The target was a sulfotransferase family 2 domain-containing protein from Roseomonas.

Target sequence: MDFPAGSRTKIAFVHVPKTAGTSLTTVLAKGWGRVKIVGVASEVDAMPDEEVEDLTLIAGHFFPHQMNRPCFHDYASVTVLRDPFDRLVSAWRFAHERVAQGDRVGPAMAFAAGVSFSEFAFSSYGAYDRHSQVYNLARERGMKPQQQPMARMLRLAKRLLDGMLVGTADRLDDFARALFHRFDRGDPPPMPRLNTTADMPDEVLGLSPACRAALIEILAPDYELLAYGRGLMEAQLAEQAVP

Starting minibinder: MKTPSEELIEEFERIMRKSLEFLQKRHPDNPNLQPAFEKIMRFLRGSPPEDLKKNIKEALDFWDSLFENDDDFFGF

Backbone model:
């Protein structure tokens, strides 16, 4: 497994939405002092080369293709994957939270906030989010991911993971320790609690067992990507003789 | 007594009606929404049980294609 190593001392954290990235960003910011949190992907393209070279951590909702600029040469790419069903539930709950707080939201969040999880998950407003991990990793400049064959997008996403340091949301503490050790930063601070929401029963989500099974099958590309990424992470953790 | 396939089709129909109602309210002059919904439901009701999950995915792909150029439908 080849990682970009050696002179790379900086982290670019490609934070796929709702994959537990906020907790990891908080922890990394304690070890990498000059931090930029990116809210929208266009902010990465707008950063002058000199700013990128002066930072040590860039984290947020941006895409791997945006790091092709030479100013990223000292950055190691990092991402975290999550159970696609759990990620999709989290996206739906986030829409409800935004609307409950009185935030202005676009049509997709307005729809999600007015319906059950199943109604969101099977809607056109949920189409991107059903494959968000594949799409966010594999998209290219000017591409509409939903117009591409899924097999191509999944192959591209796996290839990008081969060049990244990959964690999973369920192993986030282990992953943070591995990152801090890899970059000679000592031990990470405690991982902040991400989510205090209890597991939601299928009745609240609006799912029968058959409907849940159908959704899981529809989510198969993101599940295949998760399995691939978990293998990469586990190999990396085993090399570090994790206790 | 309904079969598991019939129950899944009915559940999916209830789910999709919410999307249809929201889209009709937002786009009251779009004549394609109701016919597309009816086409999907005919397709699913005609499905052998072993094909139903695959056909639900195909129905979603068809439904989503109606909006593929509208940025409002590509995540948040």
């Amino acid at each position: 497994m080849d990682f970009p190593a050696g002179s790379r001392t900086k982290i670019a954290f490609v934070h796929v939405p709702k994959t537990a990235g906020t907790s990891l960003t908080t922890v990394l910011a304690k070890g990498w002092g000059r931090v930029k949190i990116v809210g929208v992907a266009s902010e990465v393209d707008a950063m002058p080369d000199e700013e990128v070279e002066d930072l040590t951590l860039i984290a947020g909702h941006f895409f791997p293709h945006q790091m092709n600029r030479p100013c990223f040469h000292d950055y190691a790419s990092v991402t975290v994957l999550r159970d696609p069903f759990d990620r999709l539930v989290s996206a739906w709950r986030f829409a409800h939270e935004r609307v409950a707080q009185g935030d202005r939201v676009g049509p997709a969040m307005a729809f999600a906030a007015g319906v059950s999880f199943s109604e969101f998950a099977f809607s056109s407003y949920g189409a991107y989010d059903r494959h968000s991990q594949v799409y966010n990793l594999a998209r290219e400049r000017g591409m509409k991911p939903q117009q591409q064959p899924m097999a191509r997008m999944l192959r591209l996403a796996k290839r990008l993971l081969d060049g990244m340091l990959v964690g999973t949301a369920d192993r986030l503490d282990d992953f943070a320790r591995a990152l801090f050790h890899r970059f000679d930063r000592g031990d990470p601070p405690p991982m902040p609690r991400l989510n205090t929401t209890a597991d939601m029963p299928d009745e609240v989500l609006g799912l029968s067992p058959a409907c849940r099974a159908a959704l899981i099958e529809i989510l198969a590309p993101d599940y295949e990507l998760l399995a691939y990424g978990r293998g990469l992470m586990e190999a990396q953790l085993a090399e570090q003789a994790v206790p | 007594m309904k079969t598991p396939s019939e129950e899944l089709i009915e559940e999916f129909e209830r789910i999709m009606r919410k999307s249809l109602e929201f889209l009709q309210k937002r786009h009251p002059d779009n004549p394609n929404l109701q016919p597309a919904f009816e086409k999907i439901m005919r397709f699913l009701r005609g499905s052998p049980p072993e094909d139903l999950k695959k056909n639900i995915k195909e129905a979603l792909d068809f439904w989503d294609s109606l909006f593929e150029n509208d940025d409002d439908f590509f995540g948040f």

All structures and binding effects described here came from computation rather than measurement.

## Trial 1: F74Q

F74, in the binder's C-terminal loop, only grazed target Y128 and Q146. For F74Q, predicted binding was higher. Glutamine brushed the same residues and target P145, while binder F76 gained contact with target A112. A polar side chain here may have helped the loop's end settle. This variant became the current lead.

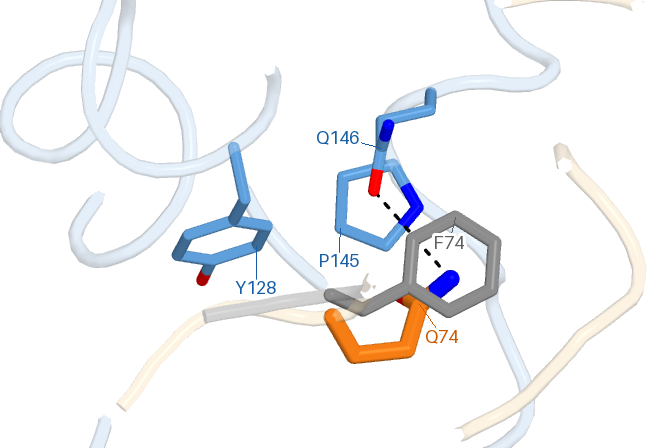
F74Q near target Y128, P145 and Q146, with the old side chain gray, the new one orange and target residues blue. These views use one predicted model apiece and draw its polar contacts as dashes; the text counts only contacts that most of the models share.

## Trial 2: F67Y

Binder F67, in helix 3, rested against target S124. Placed in the current lead, F67Y seemed unfavorable to modelled binding. Tyrosine found no lasting contact, and binder L23 lost its packing on target Y125. The site probably accommodated the added hydroxyl poorly, and F67 stayed.

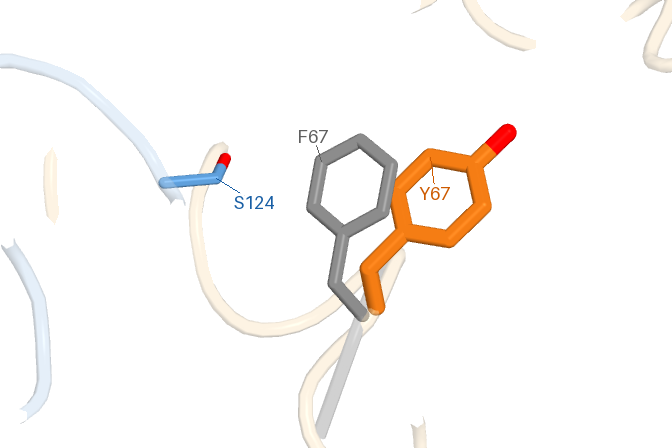
F67Y beside target S124.

## Trial 3: K53H

Binder K53, in helix 3, lay against target A213, A214 and E217, forming a salt bridge with the glutamate. K53H had essentially no effect on predicted binding. Histidine kept the packing and hydrogen-bonded to E217, suggesting that the salt bridge was replaceable. The mutation was not kept.

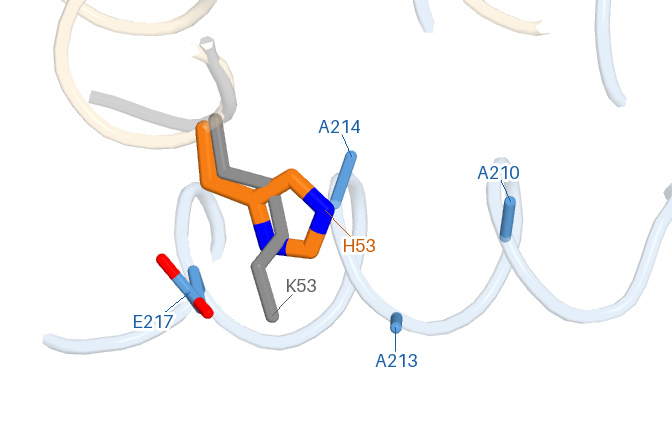
K53H with target A210, A213, A214 and E217.

## Trial 4: I15K

Binder I15, in helix 1, packed against target S118, E119 and F122. For I15K, computed binding was lower. Lysine kept those neighbors, reached target C211, and hydrogen-bonded to target S118 and the G206 backbone, while binder W63 and D64 lost their hydrogen bonds to target S124. Partly burying a charge may have cost more than the new bonds returned. I15 was retained.

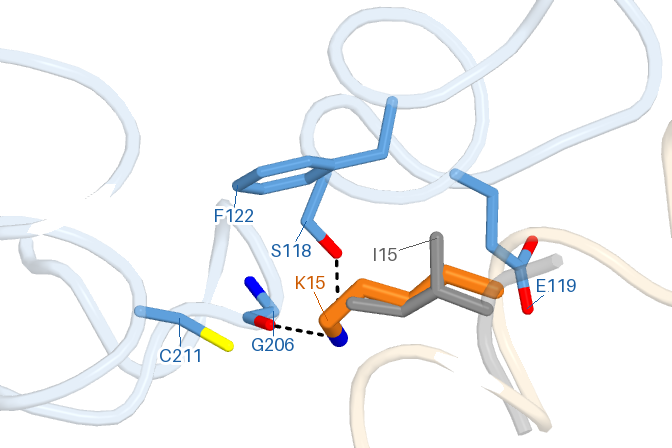
I15K among target S118, E119, F122, G206 and C211.

## Trial 5: W63S

Binder W63, in helix 3, hydrogen-bonded to target S124. In the current lead, W63S seemed inconsequential for predicted binding. Serine bonded to S124 through both side chain and backbone, and the backbone of binder F73 gained a hydrogen bond to target Q146. The large indole ring was apparently dispensable, though the mutation was not adopted.

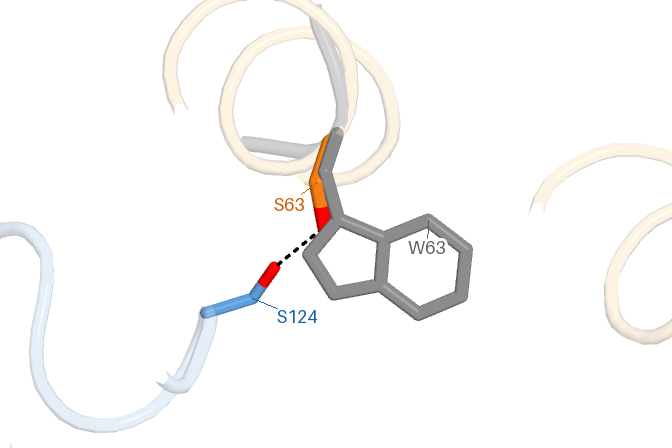
W63S next to target S124.

## Trial 6: E68A

Binder E68, in the C-terminal loop, leaned on target Q147. E68A left modelled binding about the same. Alanine only skimmed target K144 and Q147, so the glutamate's charge and packing probably contributed little. The current lead kept E68.

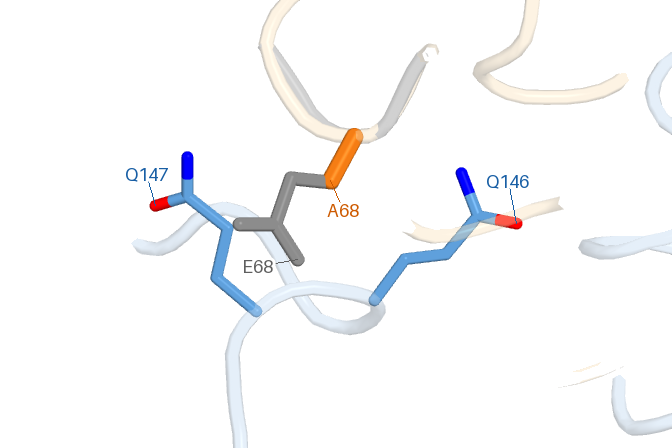
E68A near target Q146 and Q147.

## Trial 7: S19N

Binder S19, in helix 1, touched target F111 and S123. With S19N, predicted binding was higher. Asparagine preserved that packing and hydrogen-bonded to the backbone and side chain of target S124, which gave up its bonds to binder W63 and D64. The amide, reaching farther than serine's hydroxyl, was plausibly a better-placed partner for S124. S19N joined F74Q in the current lead.

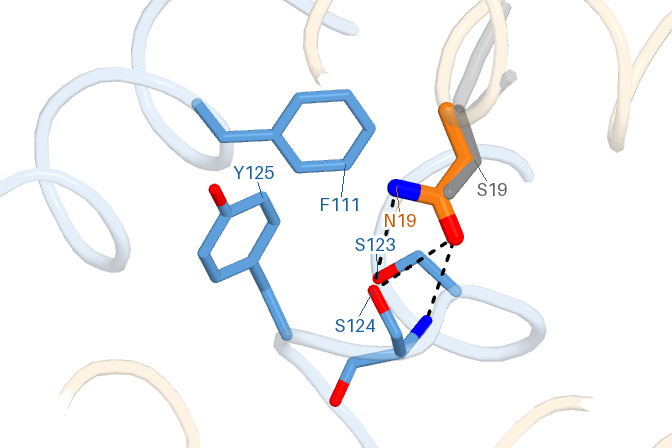
S19N with target F111, S123, S124 and Y125.

## Trial 8: K53M+F73I

Binder K53 met target A213, A214 and E217, while the binder's loop residue F73 lay against target S124 and Y125. K53M+F73I appeared to make little difference to computed binding. Methionine kept the alanine contacts but lost E217, and isoleucine retained the phenylalanine's partners. Unless opposing effects cancelled, neither the salt bridge nor the ring was essential. Neither mutation was carried forward.

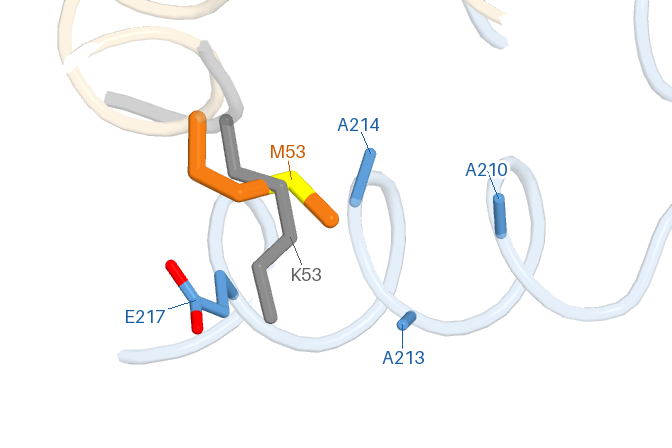
K53M beside target A210, A213, A214 and E217.

## Trial 9: F67H

Binder F67 still packed against target S124 from helix 3. F67H weakened predicted binding. Histidine also touched S124, and binder L60 gained contact with target R130, so the contacts did not explain the decline. Taken with F67Y, the result suggested a preference for a wholly nonpolar ring. F67 remained.

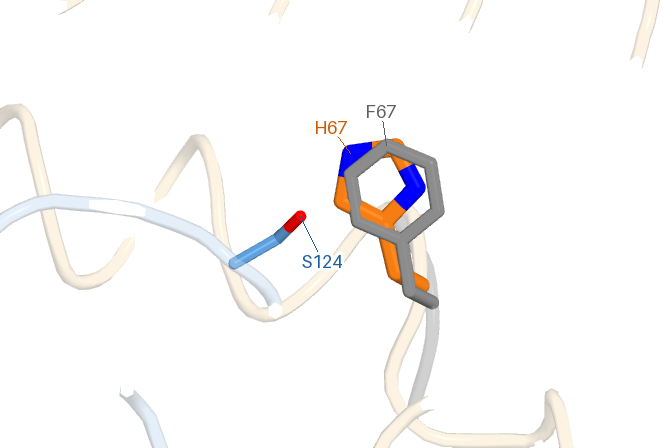
F67H alongside target S124.

## Trial 10: D72E+F76L

In the binder's loop, D72 touched target P107, and the terminal F76 sat among target A91, A95, A108, M109, A112 and F120. For D72E+F76L, modelled binding was higher. E72 kept P107 and added packing and a hydrogen bond with target Y125. L76 lost A95 but reached target D129, bonding to it through its own backbone, and binder L60 gained target R130. Either glutamate's longer reach or leucine's fit in the hydrophobic pocket could have been responsible. Both mutations entered the current lead.

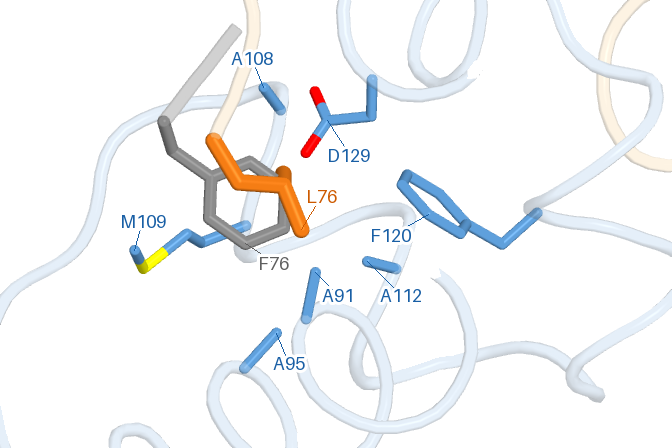
F76L among target A91, A95, A108, M109, A112, F120 and D129.

## Trial 11: K53T+L60Y

Along binder helix 3, K53 contacted target A213, A214 and E217, and L60 nestled against target F122, R130 and I218. In the current lead, K53T+L60Y seemed strongly unfavorable to predicted binding. Threonine touched only E217. Tyrosine packed against F122 and hydrogen-bonded to its backbone, but lost R130 and I218. Binder F12 gained contact with target A214, while binder E11 lost its bond to the target S208 backbone. A bulky tyrosine may have shifted the helices, although neither mutation was tested alone. Both were discarded.

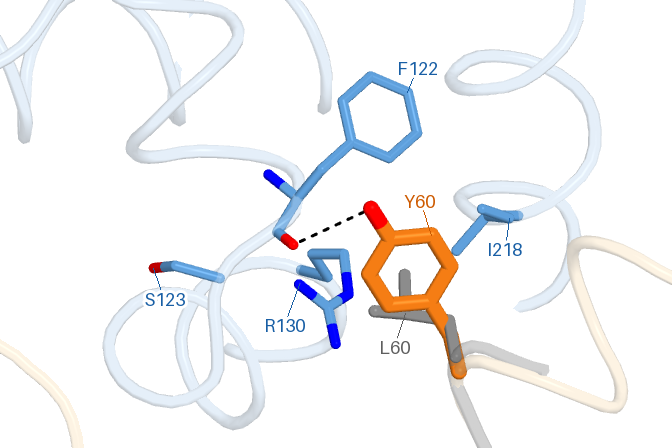
L60Y with target F122, S123, R130 and I218.

## Trial 12: K53V

Binder K53 thus still paired with target E217 and lay over A213 and A214. K53V had no appreciable effect on computed binding. Valine touched A214 and E217 without a salt bridge, and binder L60 lost target R130. Tolerance of a residue shaped like threonine pointed to L60Y as the likelier cause of the preceding loss. K53V was not kept.

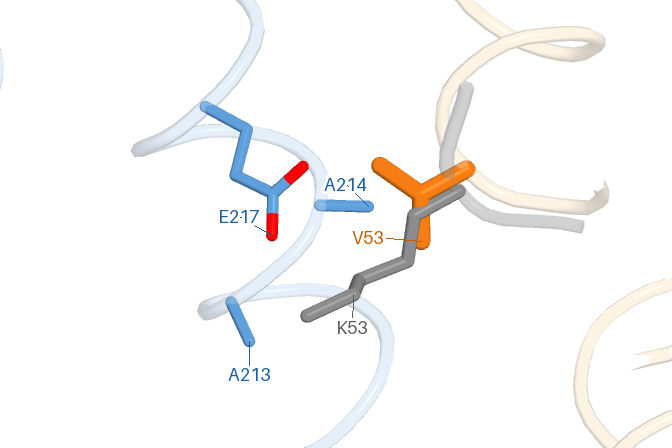
K53V near target A213, A214 and E217.

## Trial 13: E72D

The binder's loop residue E72 contacted target P107 and hydrogen-bonded to target Y125. For the reversion E72D, predicted binding held steady. Aspartate touched only P107, and binder L60 again lost target R130. Because F76L remained in place, it had probably supplied most of the gain in trial 10. The current lead kept E72.

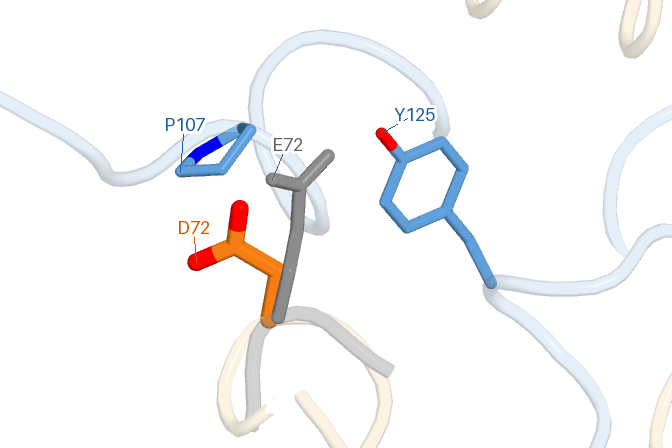
E72D beside target P107 and Y125.

## Trial 14: K53R

Binder K53 offered a positive charge to target E217, beside A213 and A214. K53R seemed inconsequential for modelled binding. Arginine reproduced both the packing and the salt bridge, as might be expected of another long, basic side chain. Lysine stayed.

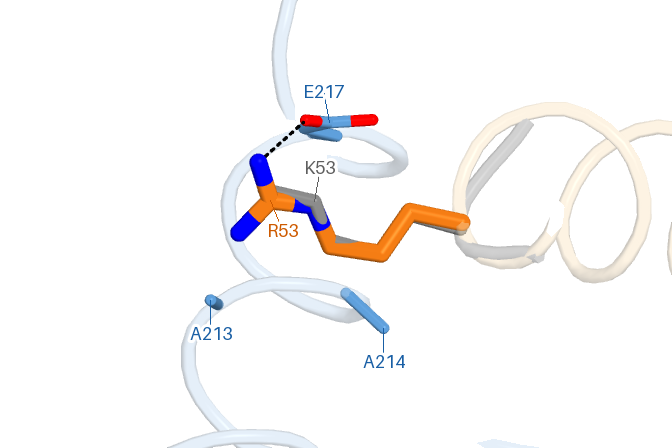
K53R with target A213, A214 and E217.

## Trial 15: N69D

The binder's loop residue N69 hydrogen-bonded to target Q147 and, through its backbone, to target K144. N69D left predicted binding essentially unchanged. Aspartate made the same bonds, which apparently did not require an amide side chain. The mutation was not adopted.

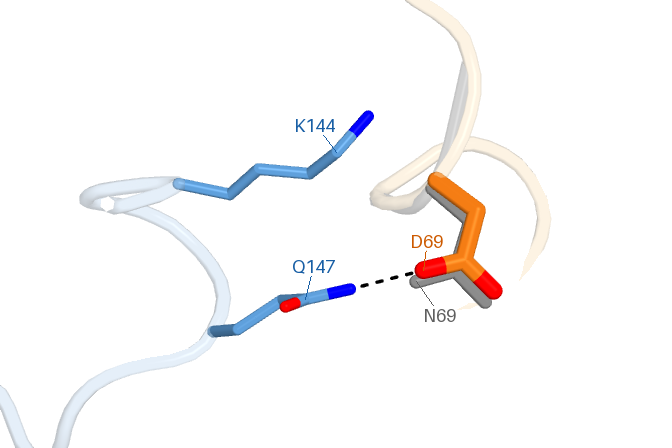
N69D near target K144 and Q147.

## What the predictions favored

The best design carried S19N+D72E+F74Q+F76L, and its predicted binding was far better than that of the starting minibinder.

Final sequence: MKTPSEELIEEFERIMRKNLEFLQKRHPDNPNLQPAFEKIMRFLRGSPPEDLKKNIKEALDFWDSLFENDDEFQGL

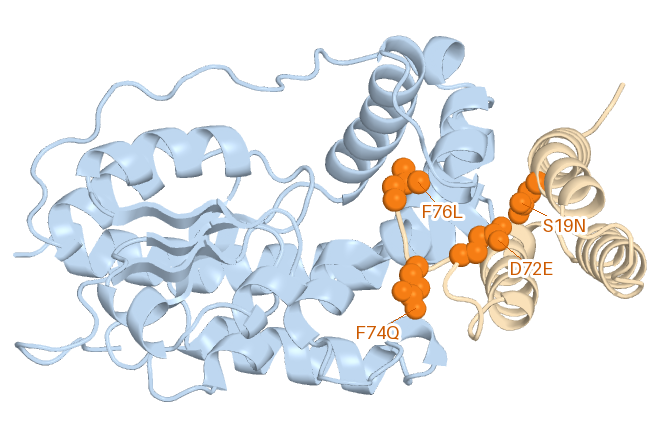
The final complex, with the target pale blue, the binder pale orange and the side chains that differ from the start as orange spheres.

The modelled interface rested largely on nonpolar packing. Binder F12, I15 and L60 gathered around target F122, binder F22, L23 and F73 met target Y125, and binder residue 76 occupied the pocket around target M109 and F120. Polar links supplemented this packing, from binder E11 to target S208, binder D64 to target R130, and binder D71 to target K144.

On the binder, the predictions favored asparagine at 19 to hydrogen-bond with target S124, glutamine over phenylalanine at the lightly engaged position 74, and probably leucine over phenylalanine at 76. Positions 63, 68, 69 and 72 tolerated the alternatives tried, as apparently did 73, and position 53 did not need its salt bridge. The changes to avoid, by these predictions, put charge or polarity into nonpolar packing positions: lysine at 15, tyrosine or histidine at 67, and probably tyrosine at 60, even where new hydrogen bonds formed.